Designing a minibinder against a Vibrio FMN reductase-like protein

Our target was an NADPH-dependent FMN reductase-like domain-containing protein from Vibrio. The site combined an extended stretch near its N terminus with a second strand and a neighbouring helix.

The target sequence was: MSILGATTTTAKSALPKVRLRFYSDDIVISNLKNDIFMSSVVLFSSANKQGNTAQVVQALAQQVSLNIINLDELSITPYNYANQYPQDDFYPLVETLLSADNIIFASPIYWHCPTAQMKAFMDRMTELLDVSHLKPKARALANKRGFIISSSAQAEVCPIFESIFAKMYRYYDMSYQGNLHGDFSSGQANIDSNALLEFAQQLDAAKRPCNNATSITSI

The starting minibinder, 63 residues long, was: QEYEIENKDAPFDILSAKYEDGVVTFTIRSKKTGRRITRMAPAEIDEDGNPVVVVPNIPKSLL

Every structure and binding outcome here was predicted by computer, and none was measured.

In the starting model, the binder's first and sixth strands made backbone hydrogen bonds along the target stretch carrying V18, R19, L20, R21 and F22. Its fourth strand paired with target L66 and I68, while binder V23 and M40 rested on the helix at target Q58 and A61. Each round altered the best design so far, which we called the baseline.

Round one made the binder changes D21→T and I37→L. The backbone of D21 had hydrogen-bonded to target Q62, and I37 had rested against target N67 and I69. As far as predicted binding went, the pair was neutral, so the baseline stayed. T21 only grazed Q62, and L37 kept N67 but lost I69, suggesting that the lost contacts mattered little.

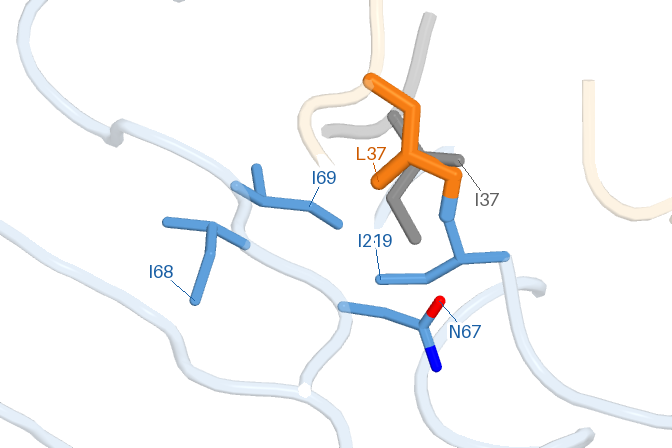
Binder I37→L is shown near target N67, I68 and I69, with the old side chain gray, the new one orange and target residues blue. Each close-up shows one of several predicted models, with close polar atoms joined by dashes; the description keeps to bonds found in a majority of the models.

Round two tried D21→N, at the same contact with target Q62, and S61→A, whose serine had touched target E95 and hydrogen-bonded to T96. Set against the baseline, the variant's modelled binding was indistinguishable, and it was not kept. N21 retained the backbone bond, while A61 hardly reached the target, so the serine's bond seemed dispensable.

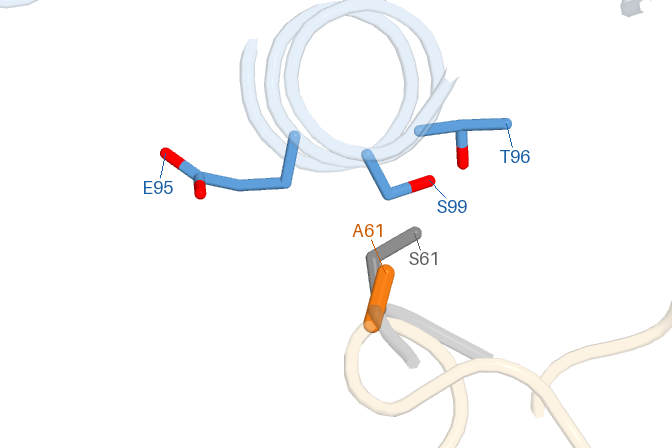
Binder S61→A is shown beside target E95, T96 and S99.

Round three combined N7→R and V54→K. N7 had lain against target F22 and hydrogen-bonded to its backbone, and V54 had touched target Y23. After these changes, predicted affinity was higher, and both entered the baseline. R7 now met target S24, K54 stayed on Y23, and binder P56 and L62 reached target F37 and T96, respectively. Those added contacts may have helped, but neither change was tested alone.

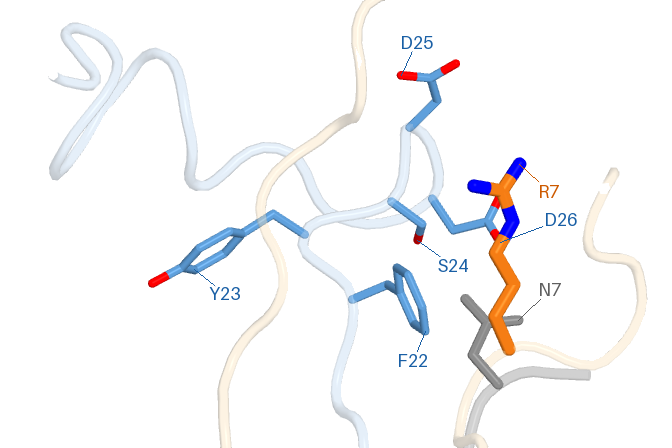
Binder N7→R is shown with target F22 through D26.

Round four brought T38→E and N50→D. T38 had paired with the backbone of target I68, while N50 had bonded to the backbone of target K17 and touched R19. The variant was predicted to bind less tightly than the baseline and was dropped. Both bonds survived, and D50 gained a salt bridge to R19, but binder K54 and P56 lost target Y23 and F37. Those losses perhaps outweighed the new charge pair.

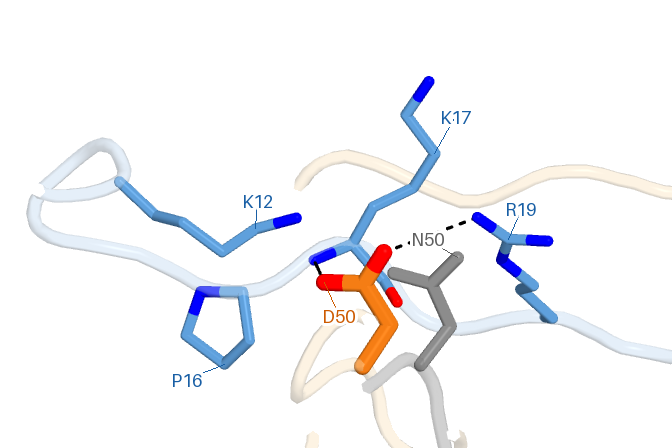
Binder N50→D is shown near target P16, K17 and R19.

Round five tried T25→I and P51→D. T25 had only brushed target I3, whereas P51 had nestled against target P16, K17 and V18 and paired with the backbone of R19. Our calculations indicated that these changes strongly disfavored complex formation, and they were discarded. No reliable pose emerged. A charge in proline's snug position was a plausible cause, though I25 could not be excluded.

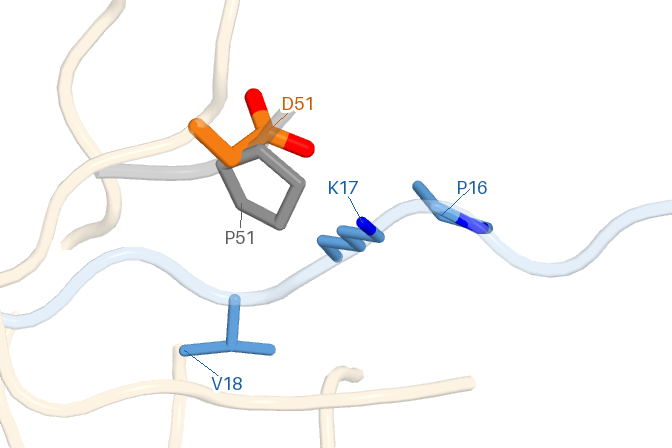
Binder P51→D is laid onto the earlier design's pose beside target P16, K17 and V18.

Round six made R7→N and R35→K, replacing arginines that had touched target S24 and P92, respectively. For predicted binding, this was detrimental, and the baseline stood. N7 regained its bond to the backbone of target F22, but K35 found no lasting partner, and contacts with target F37 and T96 disappeared. The loss may have come from thinning this edge of the interface.

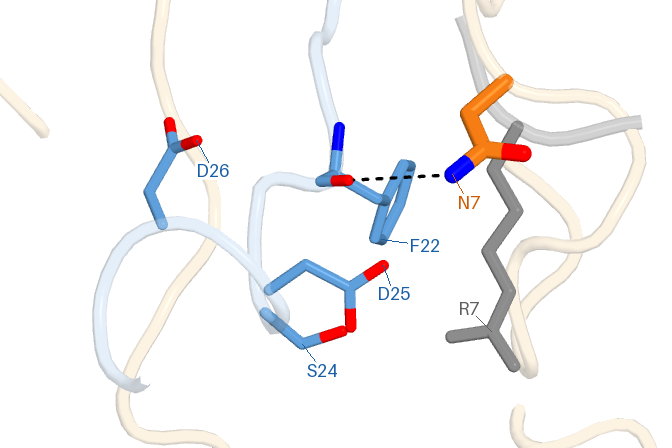
Binder R7→N is shown near target F22, S24, D25 and D26.

Round seven paired P56→V with N57→S. P56 had leaned on target F37, and N57 had lacked a stable contact. Compared with the baseline, computed binding was inferior, so neither was retained. Both new residues merely skimmed the target, around D35. Proline restricts the backbone, so its replacement by valine may have loosened the loop without supplying a useful contact in return.

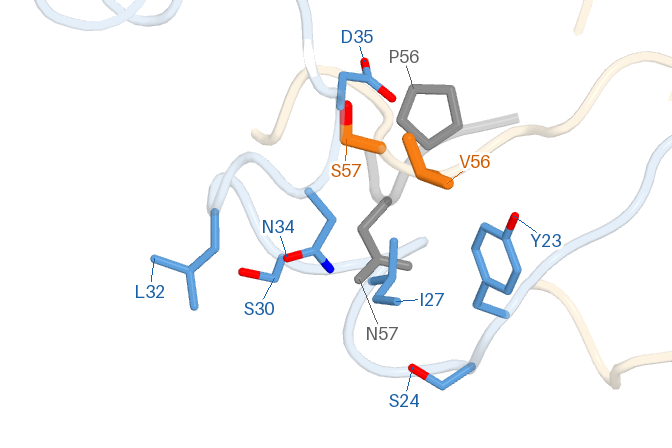
Binder P56→V and N57→S are shown near target Y23, S30, L32 and D35.

Round eight combined R7→N, P56→Q and L63→Q. R7 had touched target S24 and P56 target F37, while L63 had no regular partner. Afterwards, the expected affinity was higher, and all three were carried forward. The pose shifted: N7 both bonded to and lay against target F22, Q56 met target Y23, and binder Q63 remained free. Binder E4 and E6 also gained contact with target R19. Since R7→N had also appeared in a losing variant, the benefit probably depended on its companions or the new pose.

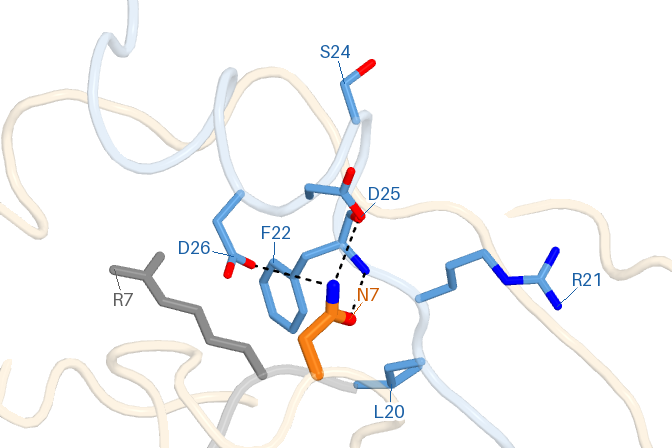
Binder R7→N is shown with target L20, R21, F22 and S24.

Round nine tried E6→W and N50→Q. E6 had formed salt bridges with target R19 and R21, and N50 had engaged target K17 and R19. This variant was expected to bind less tightly, and it was set aside. W6 still lay against both arginines, and Q50 kept its bond to K17 but traded R19 for target P16. Tryptophan cannot form salt bridges, which likely explained part of the loss.

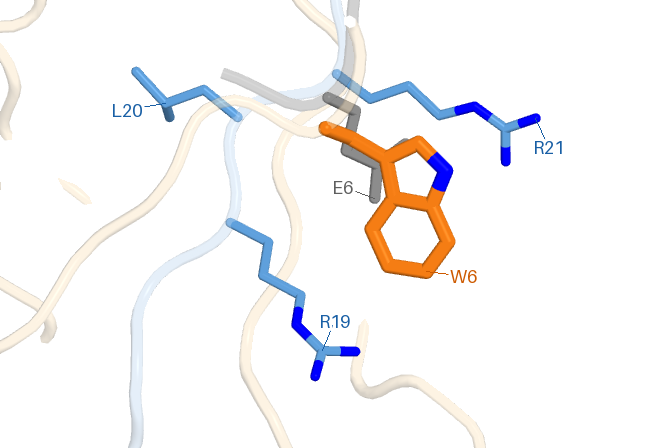
Binder E6→W is shown beside target R19, L20 and R21.

Round ten made N7→S and V53→M. N7 had held target F22, and V53 had made backbone bonds with target R19 and R21. The calculations indicated that the pair greatly disfavored complex formation, leaving the baseline in place. In a shifted pose, S7 lost its hold, and M53 touched target L20 without the backbone bonds. Disrupted strand pairing was a likely contributor.

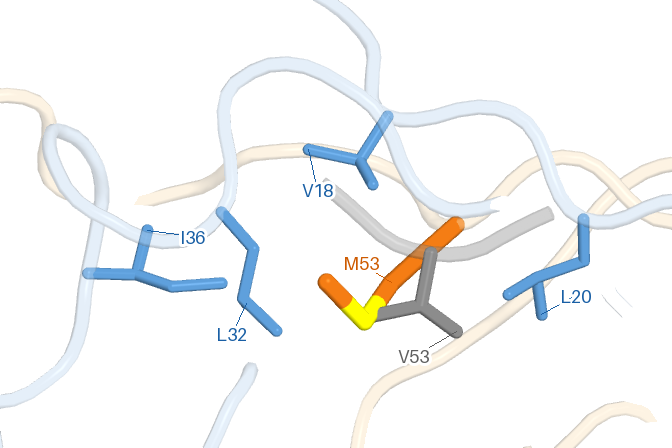
Binder V53→M is shown near target V18, L20, L32 and I36, with the old binder laid onto the new pose.

Round eleven introduced I37→S and R39→T. Both old residues had met target N67, the isoleucine by packing and the arginine by a hydrogen bond. As far as modelled binding went, this was highly detrimental, and neither was kept. S37 lost contact, T39 scarcely reached the target, and the binder shifted, breaking backbone bonds to target V18. Two short side chains may have left the fourth strand poorly supported.

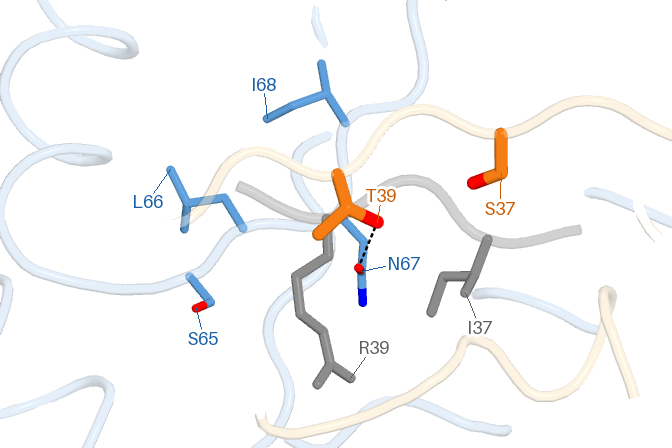
Binder I37→S and R39→T are shown along target S65 through I68.

Round twelve tried E6→D and V53→P, at two positions that had held target R19 and R21, through salt bridges and backbone bonds, respectively. Against the baseline, predicted binding was inferior, and the variant was dropped. The pose moved, D6 bridged only to R21, and P53 touched target L20 without strand pairing. Aspartate's shorter reach and proline's missing amide hydrogen could both have contributed.

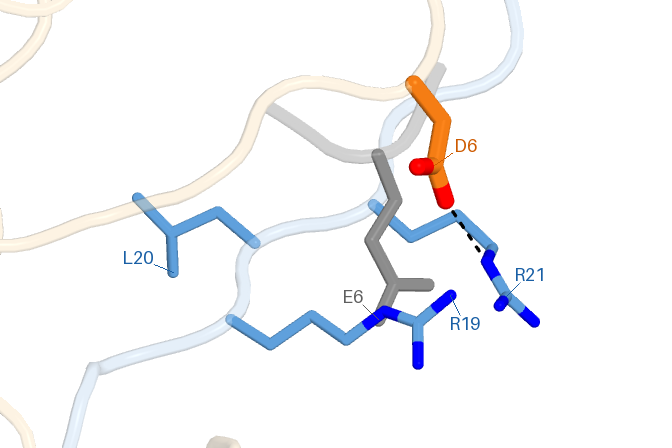
Binder E6→D is shown beside target R19, L20 and R21.

Round thirteen combined Y3→A and R39→Q. Y3 had rested on target V18, and R39 had hydrogen-bonded to target N67. After these changes, computed affinity was higher, and the variant became the baseline. A3 still touched V18, Q39 both bonded to and lay against N67, and binder N57 reached target S39 and N67. A closer fit around N67 may have helped, even though binder K54 now sat near the similarly charged target R21.

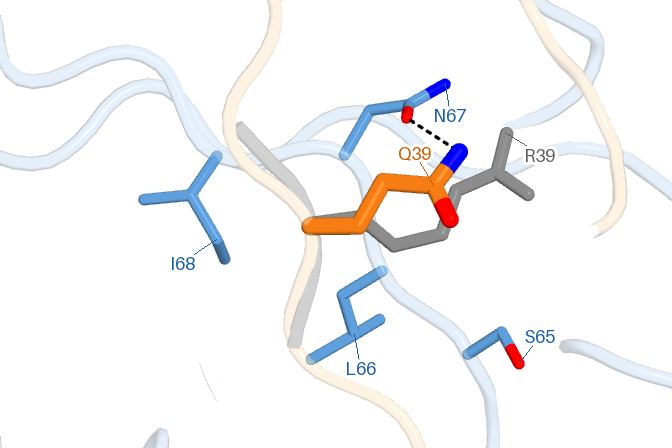
Binder R39→Q is shown along target S65 through I68.

Round fourteen made A3→V, I14→W and V53→Y. A3 had touched target V18, I14 had touched target L20, and V53 had paired with target R19 and R21. The variant was modelled as binding less tightly and was not adopted. V3 added contact with L20, and Y53 kept its pairing and bonded to target S65, but W14 only grazed L20. Binder A17 and V24 also lost V18, suggesting that the added bulk disturbed the hydrophobic fit.

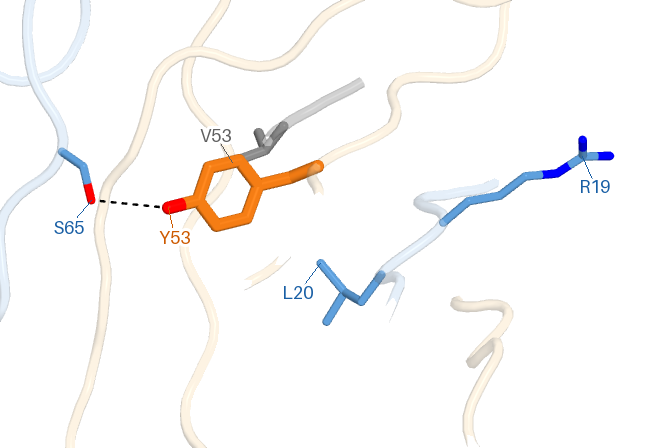
Binder V53→Y is shown with target R19, L20 and S65.

Round fifteen tried I14→K, E20→G and V52→A. I14 had touched target L20, the backbone of E20 had bonded to target Q58, and V52 had lain against target R19 and R21. Our calculations indicated that the trio disfavored complex formation, so the baseline held. K14 and G20 preserved their contacts, but A52 lost R21. Reduced packing, a charge beside leucine or glycine's flexibility could each have been responsible.

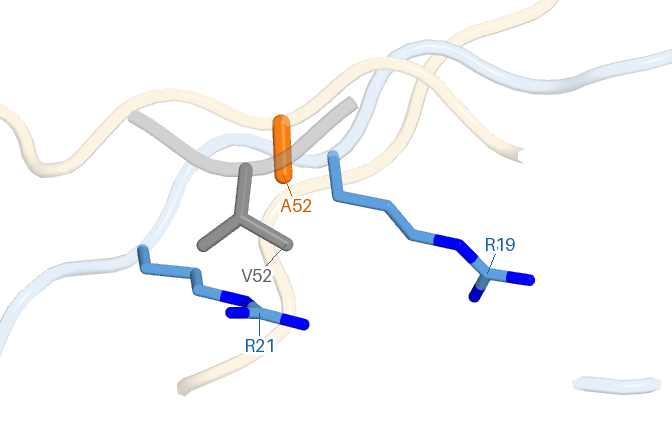
Binder V52→A is shown with target R19 and R21.

Round sixteen paired I37→V with T38→E. I37 had touched target N67, and T38 had paired with and rested on target I68. For predicted binding, the changes were neutral, and the baseline stayed. V37 hardly reached N67, while E38 kept both interactions with I68. Backbone pairing apparently tolerated glutamate here, hinting that N50→D had been the liability in round four, although the baseline then was different.

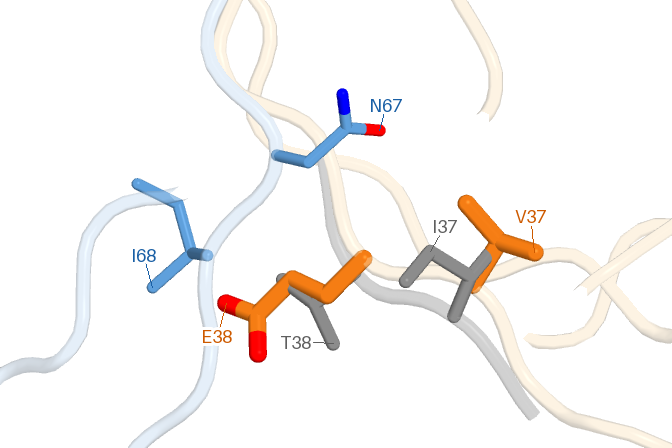
Binder I37→V and T38→E are shown beside target N67 and I68.

The best design overall came from round thirteen. It differed from the start by Y3→A, R39→Q, V54→K, P56→Q and L63→Q, with position 7 back at asparagine. It was predicted to bind far better than the start, with a confidently modelled interface.

Its sequence was: QEAEIENKDAPFDILSAKYEDGVVTFTIRSKKTGRRITQMAPAEIDEDGNPVVKVQNIPKSLQ

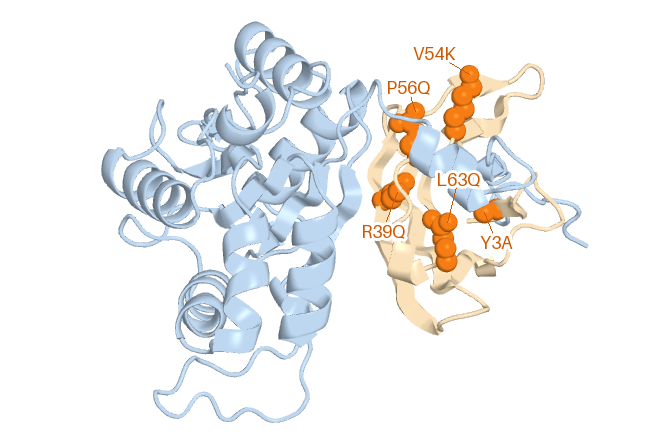
The final complex is shown with the target pale blue, the binder pale orange and the side chains that differ from the start as orange spheres.

So what did this target want? The predictions favored backbone pairing with two target segments: binder positions 2, 4, 6, 51 and 53 along target V18 to R21, and binder positions 38 and 40 along target L66 to I68. They favored acidic side chains facing the target's arginines, with binder E4, E6 and D46 at R19 and E6 also reaching R21. Around them, the preferred designs kept compact nonpolar residues at binder I14, P51, V52 and V53, and surrounded target F22 with binder N7, F12, V55 and I58.

Alanine sufficed at binder position 3, and glutamines at 39 and 56, facing target N67 and Y23, belonged to favored combinations, as did lysine at 54. The predictions argued against losing the charge or reach of binder E6, putting charge at 51, adding bulk or charge at 14, replacing V53, or shrinking 37 and 39 together. Because the changes always came in groups, each of these preferences remained an inference.